# Nanobody variants against Streptomyces Sle1_047

The target was the Streptomyces protein Sle1_047: MPMTDGDNTNTTQDTAAKRLRDLHDYYLKHPVTGPTARRAPTTSASAPLSLATLDHIQSSVREVAEQTLAANPDAGRAPSRADAVYDWCRQQTEHADEIAQQRLESIEYRHYLEHAIRAGDTKVVRRHRCPSCGTAGLLWQQAMGRATCVNLHCARRNGGLSRSWTLAYLAYEHVAANASLKECAT

Starting nanobody, numbered sequentially along the chain: QVQLVESGGGMVQPGGSLRLSCAASGFTSSFSSLSWVRRAPGKGPEWVSDIDTEFNSKYYADSVKGRFTISRDNAKNTLYLQMNSLKPEDTALYYCVKQESGGGRSTESWGQGTQVTVSS

Here is the predicted structure of the unmutated complex.
Amino acid sequence: MPMTDGDNTNTTQDTAAKRLRDLHDYYLKHPVTGPTARRAPTTSASAPLSLATLDHIQSSVREVAEQTLAANPDAGRAPSRADAVYDWCRQQTEHADEIAQQRLESIEYRHYLEHAIRAGDTKVVRRHRCPSCGTAGLLWQQAMGRATCVNLHCARRNGGLSRSWTLAYLAYEHVAANASLKECAT
Amino acid sequence: QVQLVESGGGMVQPGGSLRLSCAASGFTSSFSSLSWVRRAPGKGPEWVSDIDTEFNSKYYADSVKGRFTISRDNAKNTLYLQMNSLKPEDTALYYCVKQESGGGRSTESWGQGTQVTVSS
Repeated sequence: MPMTDGDNTNTTQDTAAKRLRDLHDYYLKHPVTGPTARRAPTTSASAPLSLATLDHIQSSVREVAEQTLAANPDAGRAPSRADAVYDWCRQQTEHADEIAQQRLESIEYRHYLEHAIRAGDTKVVRRHRCPSCGTAGLLWQQAMGRATCVNLHCARRNGGLSRSWTLAYLAYEHVAANASLKECAT
Repeated sequence: QVQLVESGGGMVQPGGSLRLSCAASGFTSSFSSLSWVRRAPGKGPEWVSDIDTEFNSKYYADSVKGRFTISRDNAKNTLYLQMNSLKPEDTALYYCVKQESGGGRSTESWGQGTQVTVSS
């Protein structure tokens, strides 16, 4: 019989923090692939970081730090380790009101999706249902930066155009749905 | 009953700038995604930029990144697109789009569009 809580280690959790660590490790091991990047000289002892990926990591940490301070102006210093920023945010805002906590949860979940997609795992959007028609299996469209509904009947109701949704929209809906489930449970 | 009215289009030379505005009216939910979508002659729609009303999360298509800036003014309920370093390929009809969260039922509203023409 499998252990439930005792076997649930950090290596099995799929979190924004884990995805950020994995993303950073992945790009340290692989030469730059973005349009602003150049191949590192072969004489370099370390692989160069993609500037676009570094910018993504730094922007993610900055957003969490700024939003933590907005919710708690007395927040302590943000941690030096980038992936620790999410736990720090939860700790610093544990006494914020429910709306503020849900807002911060939405930011963390959006970051989870963004980190996964930047690392090439676009399947994370397939778990989400189209906000318009409820069909599961959204398809990530990299050129659009949006998750697209593939249901042809949904497109017909939209003048023949496939409906698409931002990651922020999906994150908001995800957190809102979970909040509703908690209220029903209590 | 959401109404979206775009303005600020016109003809400019390559390298020029324009600022598009979208005035929104009507009652809305607490969360919306606001977008600029363009349709060039003979092409399908392209989602150019997005901003949401809750987190100010912004997105730009690769073709406009660094040249276009999306913003909003909550007091005026207005969405903006600042377009700099305009190129002939930016010529299109630009639409404002609003996607509202509705507790399991979303809605999507489109304006009628404003024409941007970039030519020498």

All structures and binding outcomes here were computed, and none was measured.

## CDR3 and neighbouring positions in CDR1 and CDR2

The sequence containing E108L was predicted to bind far more loosely than the start, which remained the incumbent. E108, in the binder's CDR3, had formed a salt bridge with R163 in a target loop. With leucine there, the nanobody could not be placed reliably, probably because a hydrocarbon side chain cannot pair with the arginine's charge.

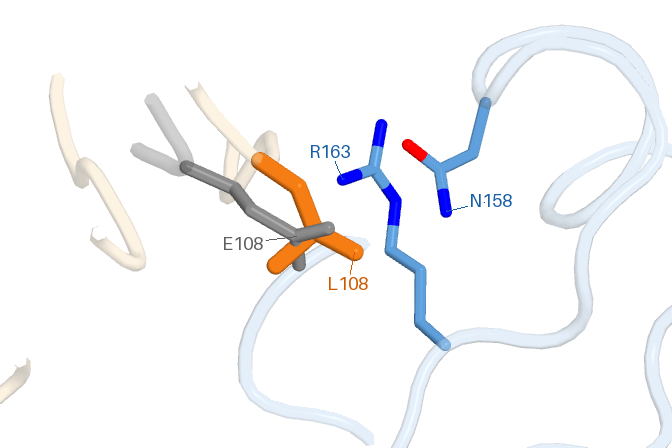
E108L laid onto the earlier pose near target N158 and R163, with the old side chain gray, the new one orange and target residues blue. Throughout, dashed lines are the polar contacts of just the one model drawn; only those that persist from model to model count as bonds in the text.

For S106D, predicted binding was much weaker than the incumbent's. This CDR3 serine had hydrogen-bonded to the backbone of target P131 and rested against P131 and W165. The variant had no dependable bound structure. Aspartate is larger and charged, and likely suited a snug spot between proline and tryptophan poorly.

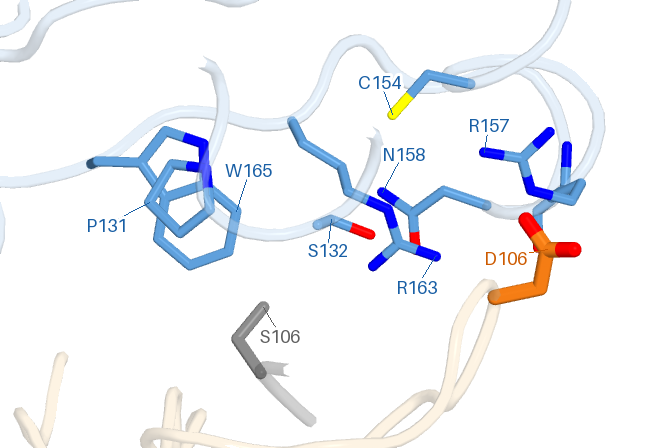
S106D laid onto the earlier pose, with target residues including P131, S132 and W165.

The CDR2 swap D52P was judged highly detrimental to modelled binding. D52 had only grazed target A168, so its contacts did not explain why no convincing complex emerged. Proline restricts the backbone and lacks an amide hydrogen, and may have distorted the loop.

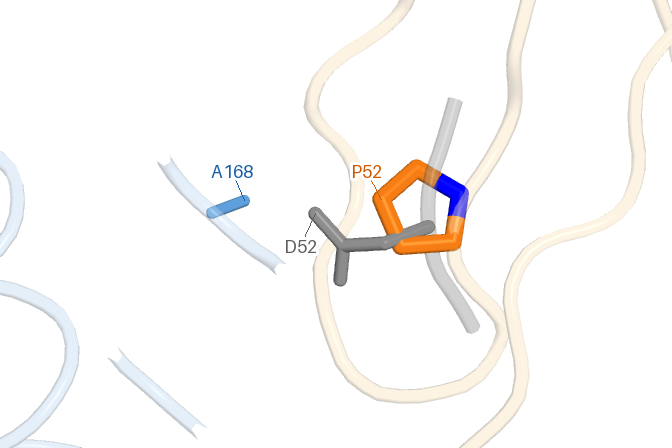
D52P beside target A168.

After S33T/S101G, predicted binding moved neither up nor down appreciably, and neither swap was kept. In CDR1, threonine brushed target T166 and Y169 as serine had. In CDR3, glycine gave up packing against target Y169 and Y172 and a hydrogen bond to E173, but retained the backbone hydrogen bond to Y169. This suggested that the backbone at binder position 101 mattered more than the side chain, although the swaps could have offset each other.

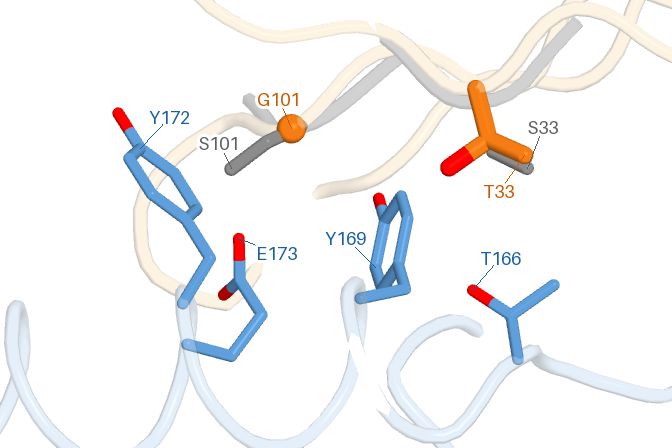
S33T/S101G with target T166, Y169, Y172 and E173.

The nanobody carrying R105L was expected to bind much less tightly than the incumbent. R105, in CDR3, had made no lasting contact with the target, yet the variant found no trustworthy docking position. The contacts offered no explanation, though a charged, water-friendly side chain may have helped the loop hold its shape.

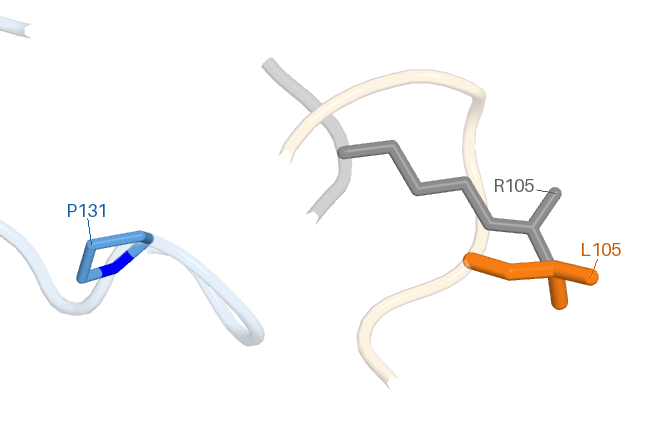
R105L laid onto the earlier pose near target P131.

Computed binding of the Q99W variant was far weaker than that of the incumbent. Q99 of CDR3 had hydrogen-bonded to target R146 and the S164 backbone while lying against W165 and Y169. Tryptophan left the binding arrangement uncertain, presumably because its bulky ring could neither fit the same space nor donate and accept hydrogen bonds as the amide had.

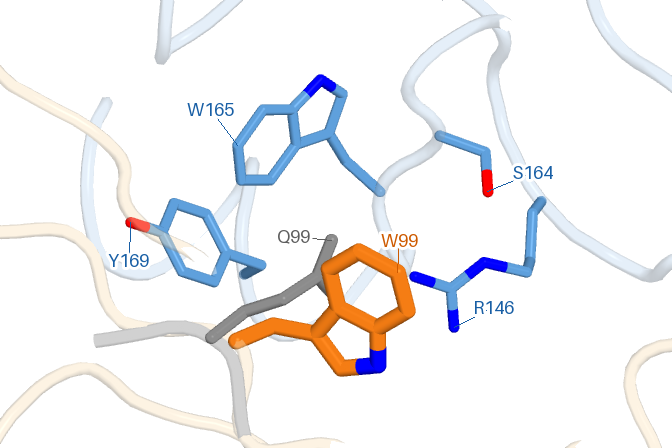
Q99W laid onto the earlier pose among target R146, S164, W165 and Y169.

For D52Y/S101W, the predicted verdict was strongly detrimental. Binder D52 had lain at the edge of target A168, while binder S101 had engaged the helix bearing Y169, Y172 and E173. No reliable complex was obtained. Either large aromatic residue might have crowded that helix, but their effects could not be separated.

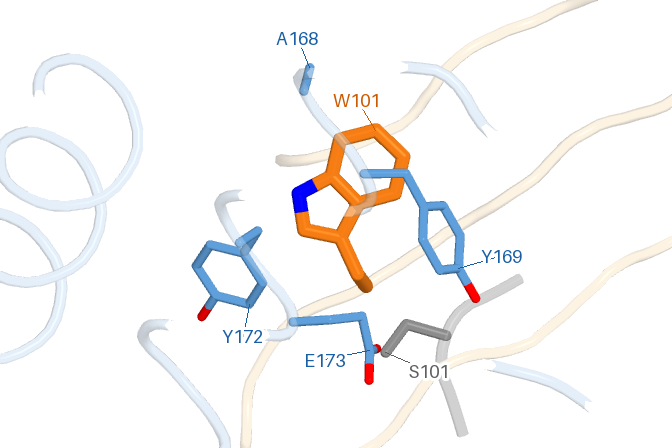
S101W with target A168, Y169, Y172 and E173.

## CDR2 at target R110 and CDR3 at target P131

With S57T, modelled binding moved upward, and this variant became the incumbent. The CDR2 serine had hydrogen-bonded to target R110, whereas threonine packed against both R110 and A168. Its extra methyl group plausibly filled space between the target helices. Nearby, binder Y59 gained contact with target T166, while losing its packing on M144 and its hydrogen bonds to the M144 and G145 backbones.

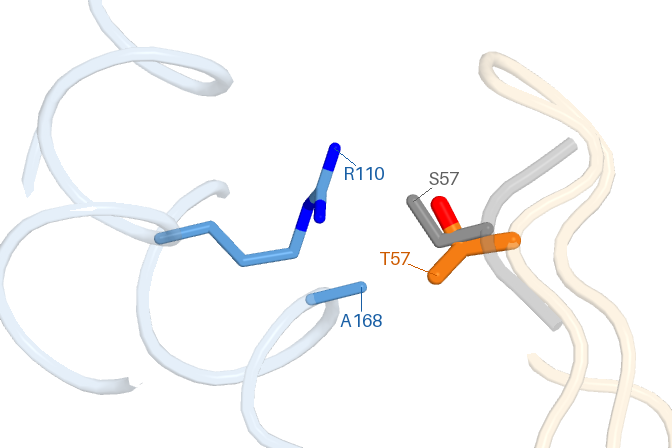
S57T with target R110 and A168.

The sequence containing T57V/S106A was predicted to bind more tightly than the incumbent, and both swaps were carried forward. Valine, shaped like threonine but lacking its hydroxyl, preserved the packing against target R110 and A168. In CDR3, alanine lost the serine's side-chain hydrogen bonds to target Y169 and the P131 backbone. It kept a backbone-to-backbone hydrogen bond with P131 and still nestled against P131 and W165. Both sites thus appeared to suit small nonpolar residues, though neither swap alone could be credited.

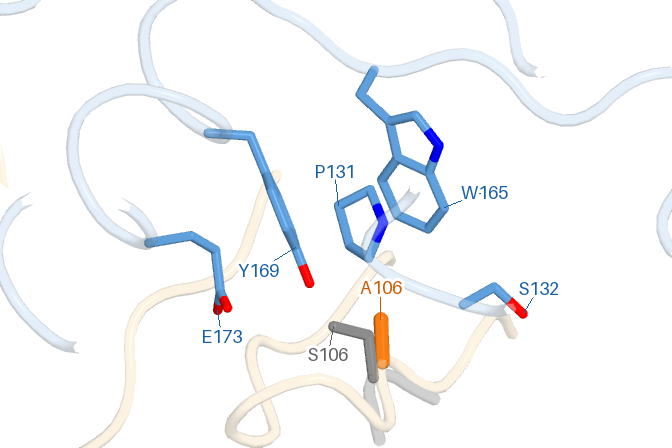
S106A with target P131, S132, W165, Y169 and E173.

G104V/A106M gave far weaker predicted binding than the new incumbent. In CDR3, G104 had only skimmed target P131 and E173, while A106 had sat directly against P131 and W165. The variant could not be docked with confidence. Methionine may have been too long for the site, or valine may have prevented a turn that needed glycine.

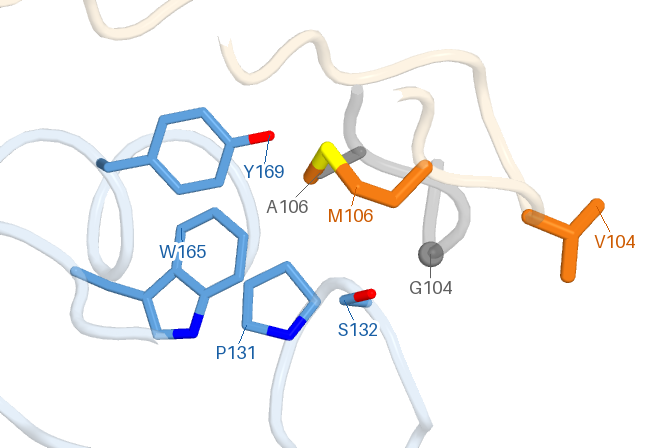
G104V/A106M with target P131, S132, W165 and Y169.

## The target helices bearing R103 and Y172

F55D was rated severely detrimental to computed binding. The CDR2 phenylalanine had covered R103, S106 and I107 on a target helix, and its replacement left no credible bound model. Although an acid might seem suited to the nearby arginines, this patch apparently needed a broad nonpolar surface.

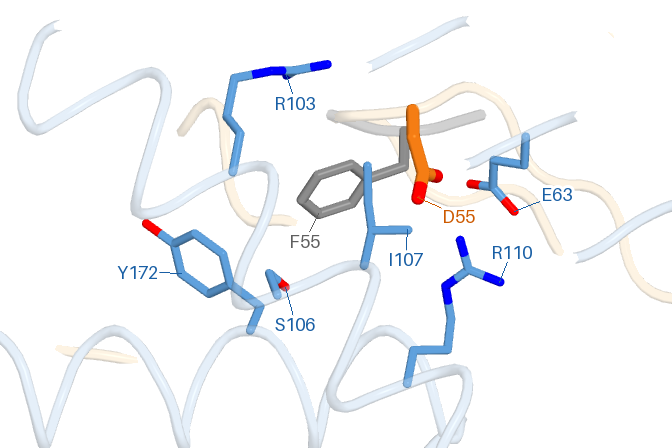
F55D laid onto the earlier pose, with target residues including R103, S106, I107 and R110.

After F55I/G104Q, predicted binding fell steeply. These swaps removed the ring lying on target R103, S106 and I107 and the CDR3 glycine beside target P131, and the nanobody's placement became uncertain. Branched isoleucine may have been a poor substitute for a flat ring despite being hydrophobic, but losing glycine's flexibility could equally have been responsible.

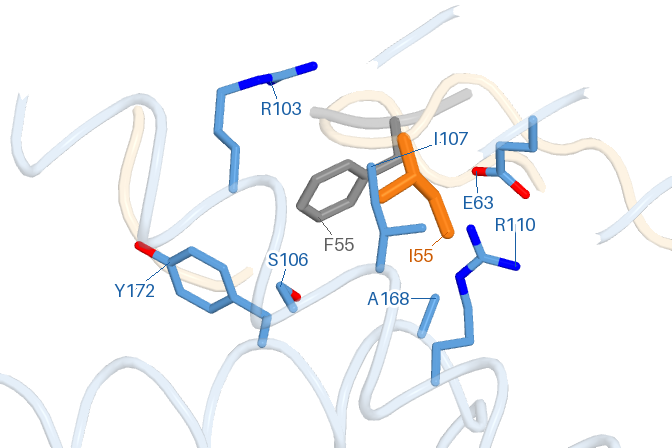
F55I laid onto the earlier pose, with target residues including R103, S106, I107 and Y172.

The S101N/G102K sequence was modelled as binding about as tightly as the incumbent and was not adopted. In CDR3, N101 maintained the backbone hydrogen bond to target Y169 and the hydrogen bond to E173, while its packing shifted from Y172 to E173. K102 found no steady partner, even though glycine had lightly touched the acidic E173. Elsewhere, binder F55 reached target Y172, and binder E100 lost its backbone hydrogen bond to Y169. These gains and losses may have balanced.

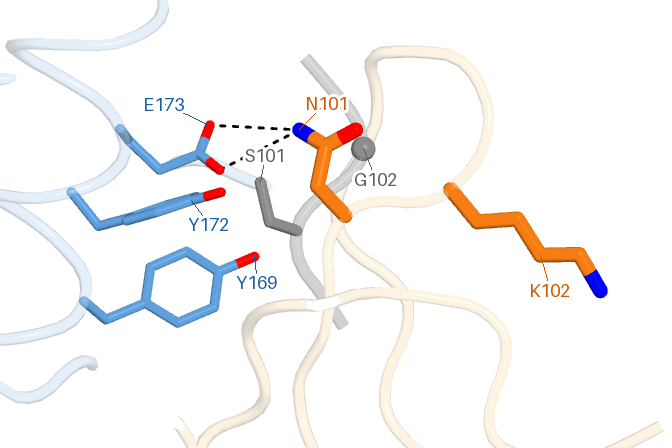
S101N/G102K with target Y169, Y172 and E173.

Expected binding for F31V/D52K was much weaker than the incumbent's. F31, in CDR1, had spread across target A168, Y169 and Y172, whereas binder D52 had scarcely met A168. No well-defined complex resulted. Valine was probably too short to reach across the tyrosines, but every variant that replaced D52 had fared badly, so lysine may have shared or carried the blame.

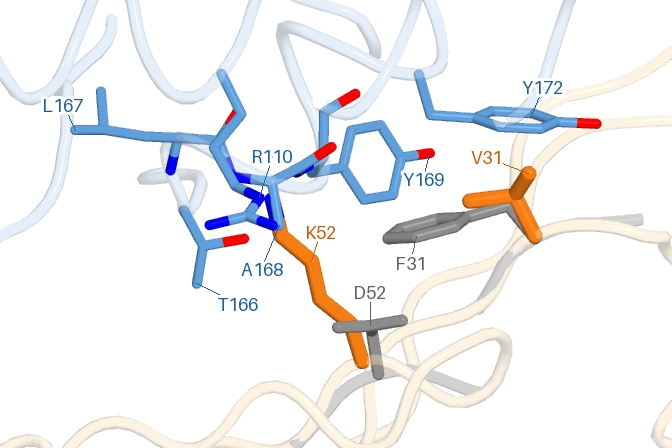
F31V/D52K laid onto the earlier pose, with target residues including R110, A168, Y169 and Y172.

E54F/R105K was judged beneficial to predicted binding and became the incumbent. In CDR2, phenylalanine gave up the glutamate's salt bridge with target R103, kept the backbone hydrogen bond to it, and packed against target R103, S106 and Y172. In CDR3, K105 only brushed target P131, as arginine had. Binder F55 shifted from target R103 to R110, binder S30 and E46 gained contacts with target Y172 and M144 respectively, and binder V57 lost touch with A168. The ring spanning the helices seemed the likelier source of the gain, although it was not tested alone.

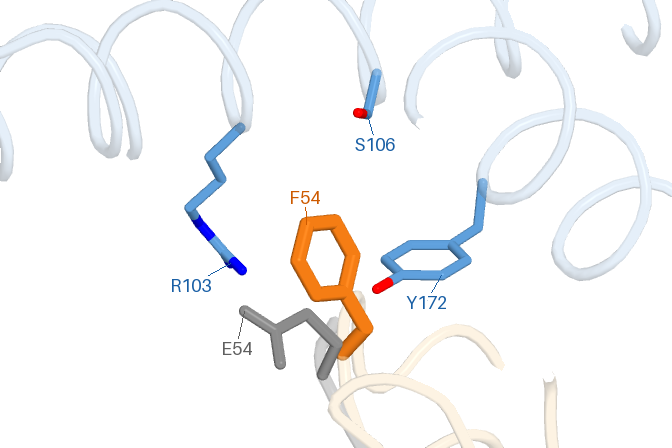
E54F with target R103, S106 and Y172.

## Around target R110, R146 and R163

With V57S/Q99R, modelled binding dropped far below the incumbent's. Serine lost the valine's packing against target R110 and made no stable contact in its place. R99 still hydrogen-bonded to the target S164 backbone and touched W165, but lost the glutamine's bond to R146 and its contact with Y169. It also brought positive charge close to target R146 and R163. Binder E46, D50 and Y59 lost contacts with target M144, T166 and E114 respectively. Charge repulsion and lost packing may both have contributed.

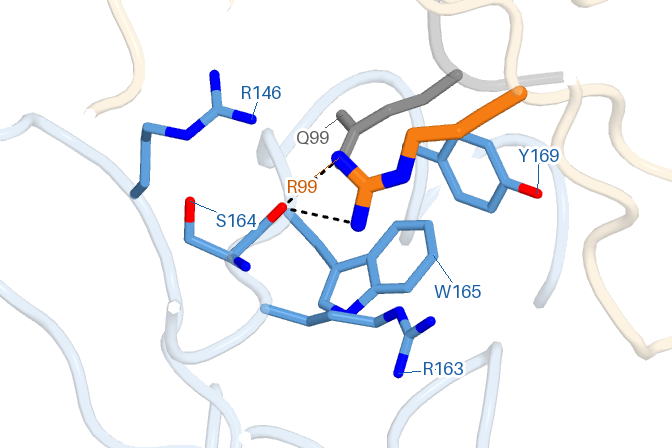
Q99R with target R146, R163, S164, W165 and Y169.

## The whole interface

The best design combined E54F/S57V/R105K/S106A. It was predicted to bind far better than the start, with a confidently modelled interface.

Final sequence: QVQLVESGGGMVQPGGSLRLSCAASGFTSSFSSLSWVRRAPGKGPEWVSDIDTFFNVKYYADSVKGRFTISRDNAKNTLYLQMNSLKPEDTALYYCVKQESGGGKATESWGQGTQVTVSS

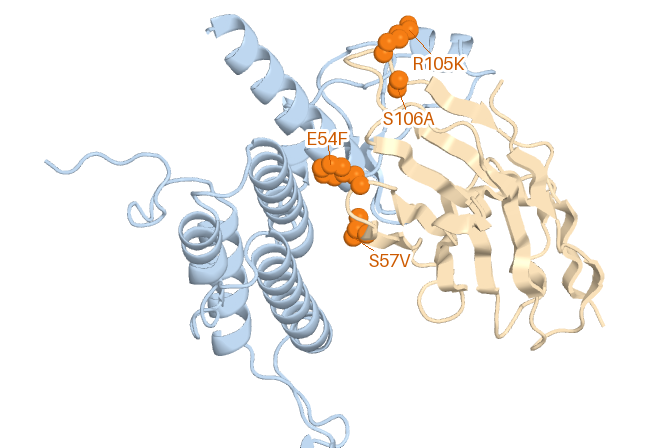
The final complex, with the target pale blue, the binder pale orange and side chains that differ from the start as orange spheres.

Against the target's helices, the predictions favored nonpolar packing: aromatic rings at binder positions 31, 54 and 55, covering the surface from target R103 and I107 across to Y169 and Y172, and a compact branched residue such as valine at 57 against R110. Around target R146 and R163, they favored acidic or neutral polar partners, with binder D50 and E108 forming salt bridges and Q99 supplying hydrogen bonds. Binder position 106 suited a small, uncharged residue against target P131 and W165, while 101 accepted serine, glycine or asparagine, each preserving its backbone bond to target Y169. Binder Y59 and framework residues P45, E46, W47 and D62 extended the interface but, like D50, were never varied.

The predictions argued against removing the acid at binder position 108, placing an acid at 55 or 106, and introducing tryptophan at 99, proline at 52 or leucine at 105. Paired swaps also cautioned, less conclusively, against positive charge at 99, bulk at 101 or 106, shrinking F31 and replacing G104. Little contact with the target did not make a position safe to change.